# Shaping a minibinder against an Ideonella N-acetyltransferase

The starting design is a 76-residue minibinder that includes a sheet of strands and a helix. Modelling finds no dependable way for it to sit on its target, an N-acetyltransferase from Ideonella, so it begins without assignable contacts.

Target sequence, possibly one domain of the protein: MGVPRFLTSAERPADIADAIDGGLHAHNLSHAPLEQVQALVCAALDDEHRTLGGVVGRTWGECAEVEQVWVQVAHRRSGLGRTLMQHFEQEALGRGVRRIYLSTFSFQARGFYEKLGYEVVWEVRGFTPEISKFMMQRELPAST

Starting binder: MELLKEVETEKAIAKVYLIDGYLIGSVFNKEENWTVSVIADFKSEEEALRVAAKNAAPAEKAEELVEEIIKKFKEQ

Predicted starting complex, target first:
């Protein structure tokens, strides 16, 4: 067995990427109580039970991550996104979460999150001159 | 947000909330370790629970979860 060989690929090499993901997962299981991570999905449906929008995320301890938020264009100014996020936040609070974080591109919904009390805590620039990615978070108020 | 109903079964904790005029069905599936909440123009708490439960389980287990939750809901 000589010097390690290196691979660089412009496309995801599935077998190798899966092995790396598996190795990391095994390490994480031996060092963290990942069974405590709980998914949380909030969705809005129409009368025919088709999806109008939703929030997908997860909670762990005092933290929650919002992974995806989407609302159909026709419903975006109706307050539906706010209602979905409020419910997500209240469920998270009931689980003991005190802090929610997410990332969003500058062309997505930064202003929407700011109106909900989220603040930019970090910014990555350089995608194009006009596009950034923001990490945002909100401290949840104590239950009153 | 106002909690209107909460039931606990062997496999789930199911709740109904009212927020901004909408009924929300929320089901935590203990076996899958996930929660699905559904907002719609539901006509009743029972409808909210049925839809949330259906979406909170894999398709092959959805009817069983719905029946378990609704049985407990009607006992209250």
């Amino acid at each position: 067995m000589g010097v390690p060989r290196f691979l660089t690929s412009a496309e995801r090499p599935a077998d190798i990427a899966d092995a790396i993901d598996g190795g990391l997962h095994a390490h994480n299981l031996s060092h963290a109580p990942l069974e405590q991570v709980q998914a949380l999905v909030c969705a809005a449906l129409d009368d025919e039970h088709r999806t109008l929008g939703g929030v997908v995320g997860r909670t762990w301890g005092e933290c929650a991550e919002v992974e995806q938020v989407w609302v159909q264009v026709a419903h975006r100014r109706s307050g539906l996104g706010r209602t979905l996020m409020q419910h997500f936040e209240q469920e998270a609070l009931g689980r003991g979460v005190r802090r929610i974080y997410l990332s969003t591109f500058s062309f997505q919904a930064r202003g929407f999150y700011e109106k909900l009390g989220y603040e930019v805590v970090w910014e990555v620039r350089g995608f194009t001159p006009e596009i950034s990615k923001f990490m945002m978070q909100r401290e949840l108020p104590a239950s009153t | 947000m106002e909690l209107l109903k909460e039931v606990e079964t062997e496999k789930a904790i199911a709740k109904v909330y009212l927020i901004d005029g909408y009924l929300i069905g929320s089901v935590f599936n203990k076996e899958e370790n996930w929660t699905v909440s559904v907002i719609a123009d539901f006509k009743s708490e029972e409808e909210a629970l049925r839809v949330a439960a259906k979406n909170a389980a894999p398709a092959e287990k959805a009817e069983e979860l719905v029946e378990e939750i609704i049985k407990k809901f009607k006992e209250q």

All structures and binding effects described here are computed, and none has been measured. Each variant makes one or more swaps in the binder and is compared with the running best, which at first is the starting design.

## Binder strand 4 and the loops

What does N33R do in the binder's fourth strand?

Result: Predicted binding is weaker. Arginine adds length and a positive charge, but neither design has a reliable placement, so contacts cannot explain the loss. The swap is dropped.

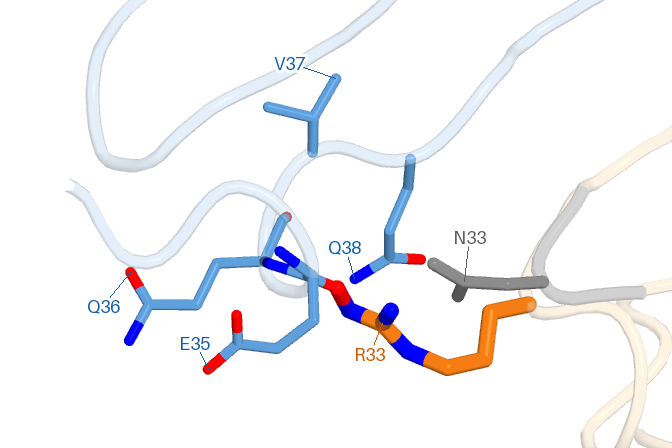
N33R near target E35, Q36, V37 and Q38, with the old side chain in gray, the new one in orange and target residues in blue. Dashes in these pictures mark polar contacts in a single prediction; the text counts only contacts that most of the models share.

What follows from M1Y at the binder's N-terminus together with E47D in its first helix?

Result: The modelled interface is essentially unchanged. One swap adds an aromatic ring and the other shortens an acidic side chain, yet the binder's position remains uncertain. The starting design stays.

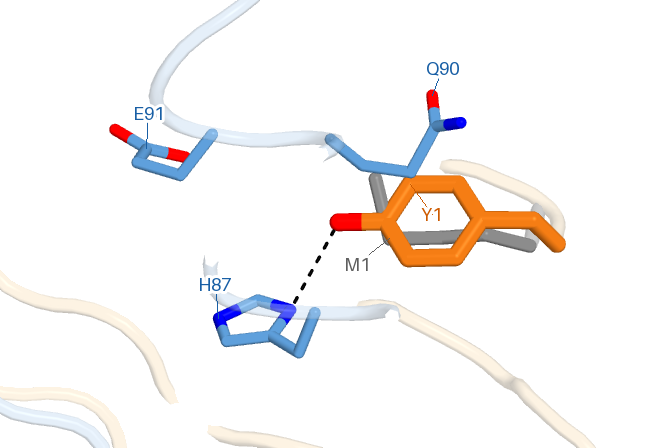
M1Y with target H87, Q90 and E91.

How does the binder respond to N33G?

Result: Predicted binding weakens. Glycine removes the side chain and generally makes a strand more flexible. That could be the cost, though without a settled complex it is only a guess. The swap is not kept.

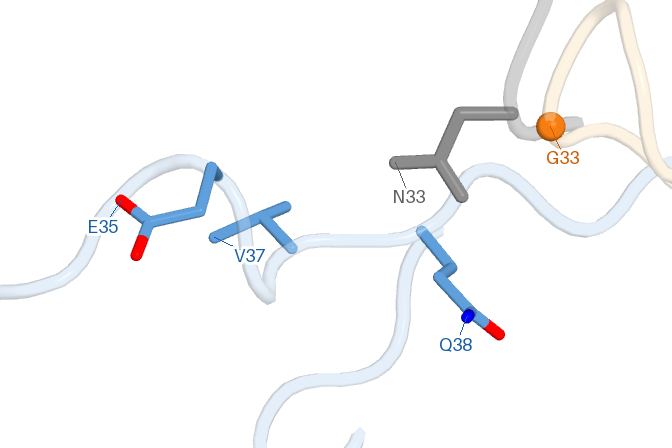
N33G with target E35, V37 and Q38.

What about D20Q in a loop, combined with I39V in strand 4?

Result: The modelled interface deteriorates. The pair removes a negative charge and trims a hydrophobic side chain. Docking is still unresolved and neither swap can be singled out, so both are set aside.

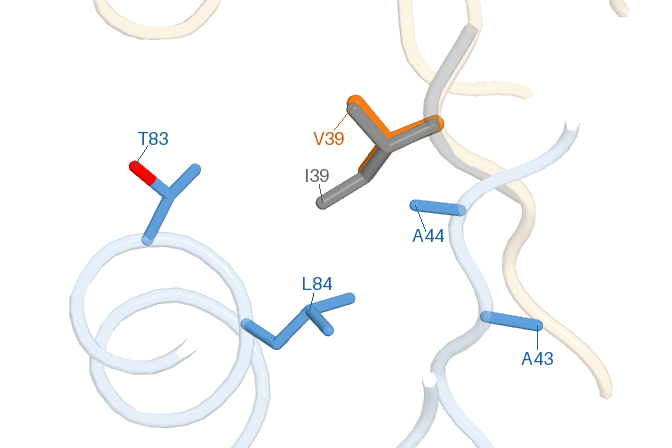
I39V with target A43, A44, T83 and L84.

What happens with V36P in the middle of strand 4?

Result: Predicted binding is weaker, and the placement is still unreliable. Proline lacks a backbone NH and fits poorly in most strands, which offers a plausible reason. Valine stays.

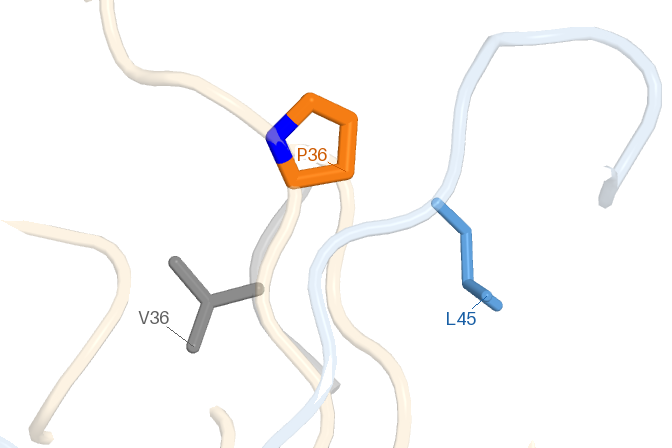
V36P near target L45, with the old binder laid onto the new pose.

## Binder helix 1 and strand 4

How do D41R, in the loop after strand 4, and V51N, in helix 1, fare together?

Result: The modelled interface deteriorates. One swap reverses a charge and the other makes a hydrophobic position polar, but there are no trustworthy contacts to tell their effects apart. Neither is retained.

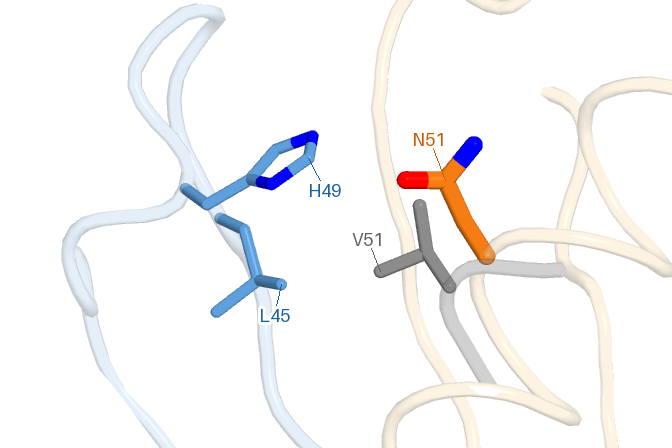
V51N with target L45 and H49.

What do W34L and S37I do within strand 4?

Result: The modelled interface improves, and the binder now takes up a definite position. Binder L34 rests against target A39. Binder I37 forms backbone hydrogen bonds with target V41 and A43, while its side chain meets target C42 and E91.

This is strand pairing, in which the binder lies alongside a target strand and extends its sheet. Isoleucine favors strands and offers more hydrophobic surface than serine, and leucine may fit more easily than bulky tryptophan. The credit belongs to the pair, and this variant becomes the running best.

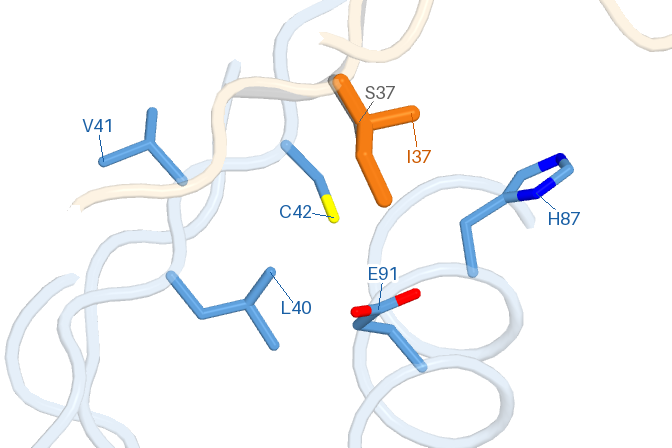
S37I with target L40, V41, C42, H87 and E91.

What comes of combining N33R and I39M in strand 4 with D41K in the following loop?

Result: Predicted binding is stronger. Like the asparagine before it, binder R33 hydrogen-bonds to the backbone of target E35 and V37 and pairs backbone to backbone with target A39. Its side chain now lies against target E35 and Q36 instead of Q38. Binder M39 keeps the backbone bonds to target A43 and L45, but leans on target T83 where isoleucine met H87.

Binder D41 sat close to target D47, one negative charge beside another, whereas K41 only grazes it. Relief of that repulsion may help, although no swap is isolated here. N33R alone weakened predicted binding in the starting design, so its value may depend on context. All three swaps are carried forward.

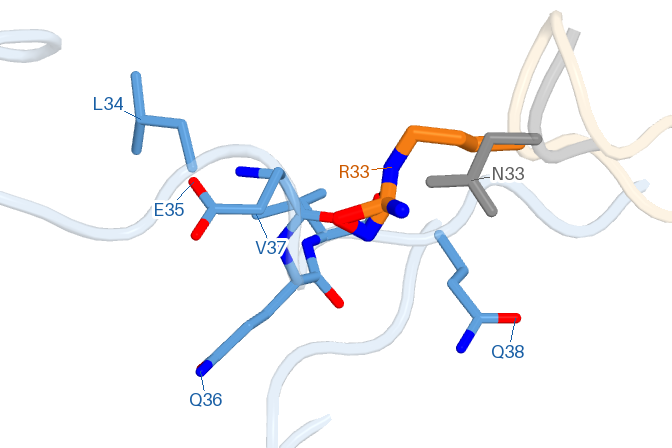
N33R with target L34, E35, Q36, V37 and Q38.

How does strand 4 take R33G, I37V and M39S?

Result: Predicted binding is far weaker, and the binder loses its defined position. Previously, binder R33 lay against target E35 and Q36, binder I37 against target L40, C42 and E91, and binder M39 against target T83. All three side chains shrink, which suggests that backbone pairing needs side-chain support. The running best is unchanged.

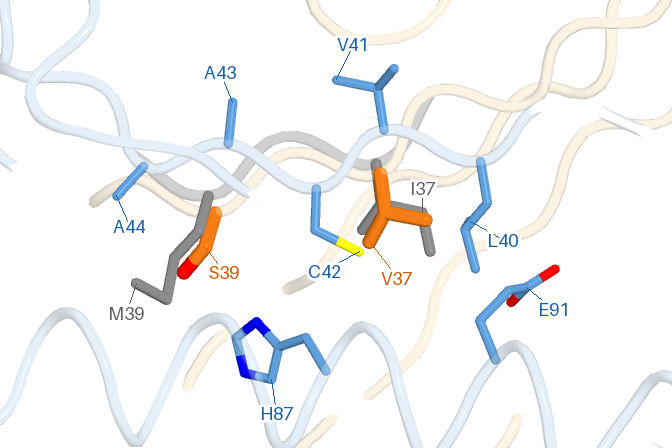
I37V and M39S with target L40, V41, C42, A43, A44, H87 and E91.

What is the effect of I19S in strand 2, T35K in strand 4 and V51F in helix 1?

Result: The modelled interface deteriorates sharply, leaving no credible docked arrangement. Binder T35 had paired with the backbone of target A39 and V41, touched target L40 and hydrogen-bonded to target R95. Lysine would put a positive charge near that arginine. Phenylalanine might also crowd target H49, which binder V51 rested against, while binder I19 had only brushed target H87. The cause cannot be assigned, and all three swaps are discarded.

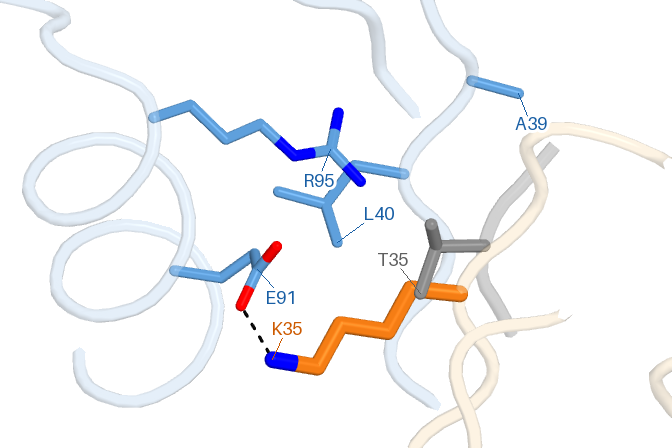
T35K with target A39, L40, E91 and R95.

What does E47L do on its own in helix 1?

Result: Predicted binding is much weaker. Binder E47 both lies against target H49 and hydrogen-bonds to it. Leucine preserves the touch but cannot form the bond, so the polar interaction appears to matter. The earlier E47D kept a carboxylate, though it was tried before the binder had a stable placement. Glutamate stays.

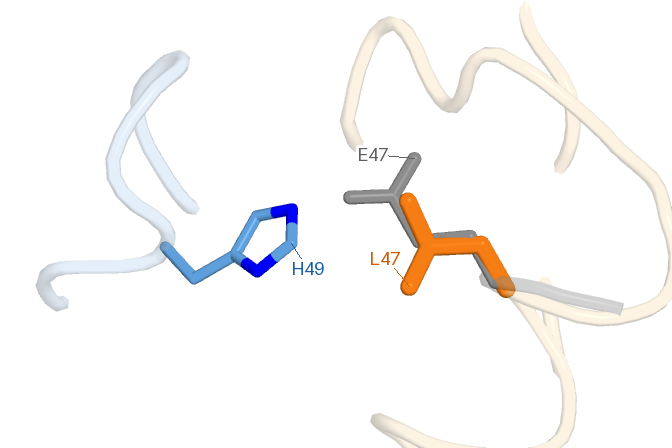
E47L with target H49.

How do R33G and V36F play out in strand 4?

Result: The modelled interface deteriorates. Binder F36 sits against target V41 and A43, where valine only skimmed V41. Binder G33 keeps the backbone pairing with target A39 but loses arginine's contacts with target E35, Q36 and V37. That loss may outweigh the added packing, in keeping with the weaker predictions for the other variants carrying glycine here. Neither swap is kept.

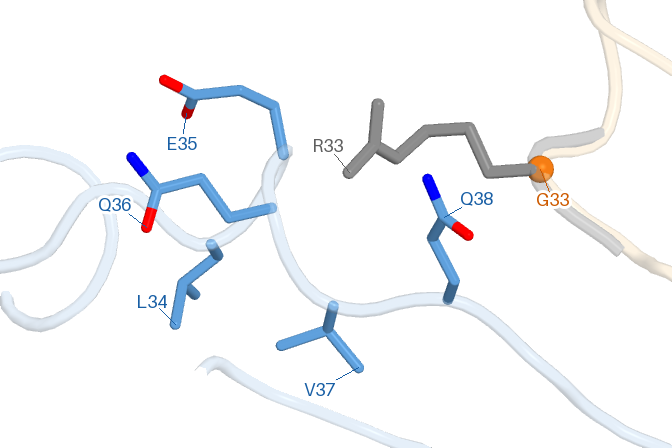
R33G with target L34, E35, Q36, V37 and Q38.

What if strand 4 carries T35H, V36M and M39E?

Result: Predicted binding is far weaker, and the model can no longer place the binder reliably. Histidine may not reproduce the fit of binder T35 beside target L40 and R95. Glutamate puts a charge where binder M39 met target T83, and methionine lengthens a side chain that scarcely reached target V41. Any of these could contribute, and none is carried forward.

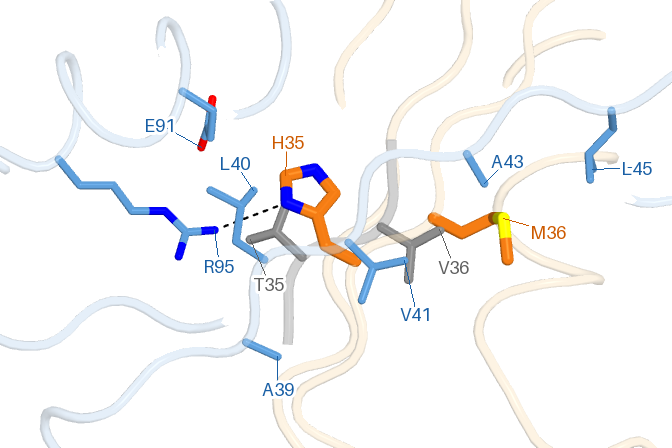
T35H and V36M with target A39, L40, V41, A43, L45, E91 and R95.

## Binder strands 2 and 3

What does I24L change in strand 3?

Result: The modelled interface improves. Binder I24 made only glancing contact with H87, on a target helix, whereas L24 settles against it. The two side chains are the same size, so leucine's branch point, farther from the backbone, probably suits the histidine ring better. This variant is the new running best.

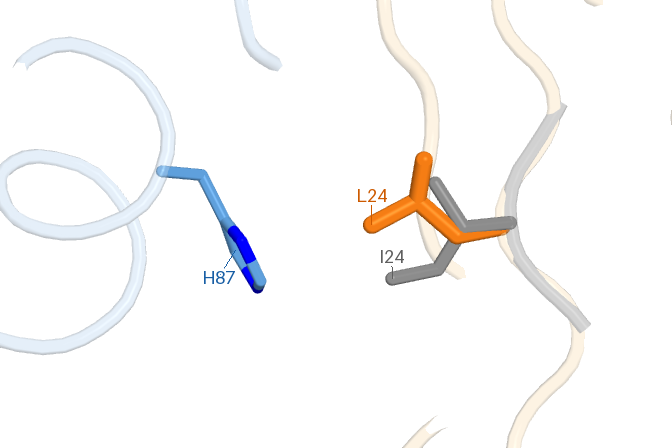
I24L with target H87.

What happens when I19L in strand 2 accompanies L34R in strand 4?

Result: Predicted binding is much weaker. Binder L19 makes fuller contact with target H87 than isoleucine did, and binder R34 still lies against target A39, so the contacts do not explain the drop. A charged side chain may be poorly suited to that small hydrophobic spot, but the swaps are not tested separately. Both are dropped.

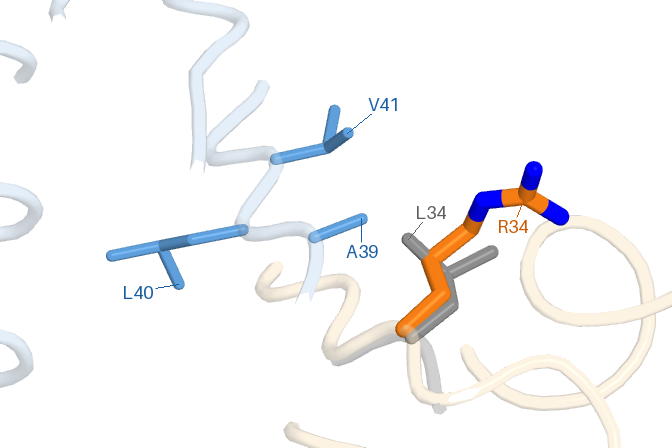
L34R with target A39, L40 and V41.

What results from I19A in strand 2 and F28G in strand 3?

Result: The modelled interface improves greatly. Binder I19 had brushed target H87 and binder F28 had brushed target Q38, and neither replacement keeps a steady contact. Elsewhere, binder R33 gains contact with target Q38 and binder M39 with target L84.

Removing bulk at the margins may let strand 4 seat more snugly. Neither swap can claim this alone, and a small residue at position 19 is no guarantee, since I19S belonged to a variant with far weaker predicted binding. Both swaps are kept.

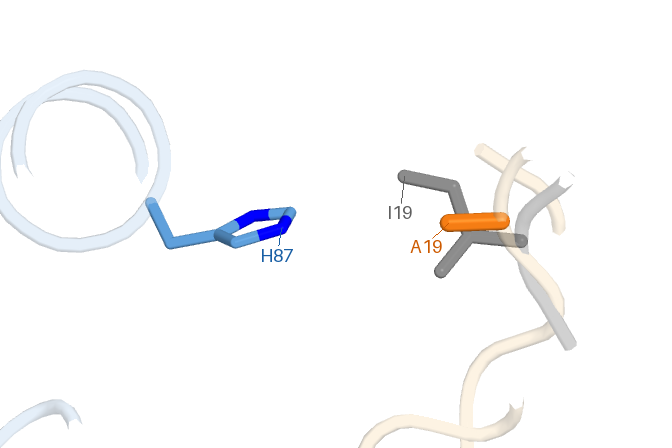
I19A with target H87.

## The whole interface

The best design overall carries I19A, I24L, F28G, N33R, W34L, S37I, I39M and D41K. Its predicted binding is far stronger than that of the starting design, and its interface is modelled with confidence.

Final binder: MELLKEVETEKAIAKVYLADGYLLGSVGNKEERLTVIVMAKFKSEEEALRVAAKNAAPAEKAEELVEEIIKKFKEQ

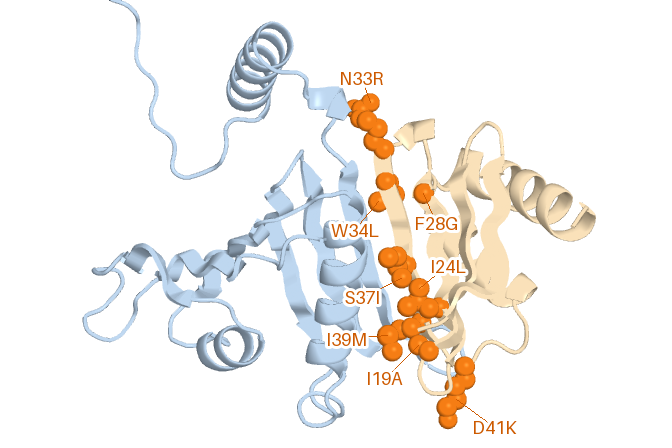
The final complex, with the target in pale blue, the binder in pale orange and side chains that differ from the start as orange spheres.

The predictions favor a binder strand that pairs with the target backbone at A39, V41, A43 and L45, here through binder R33, T35, I37 and M39. Along that strand they favor a long polar side chain at 33 to reach target E35 and Q38, and a compact hydrogen-bonding threonine at 35 beside target L40 and R95. Hydrophobic residues supply much of the remaining contact. Binder L34 covers target A39, binder I37 meets target L40, C42 and E91, binder M39 reaches target A44, T83 and L84, and binder V38 and A40 lie against target L45.

Two target histidines support this core. H87 takes a hydrogen bond from binder Y22 and packing from binder L24, while H49 takes a hydrogen bond from binder E47 and packing from binder V51. Small residues at binder positions 19 and 28 are favored as a pair.

The clearest thing to avoid is trading the hydrogen bond at binder position 47 for hydrophobic contact alone. More tentatively, the predictions disfavor glycine at 33, proline within the pairing strand, shrinking several of its side chains at once, charges at 34, 35 or 39, and an acidic residue next to target D47.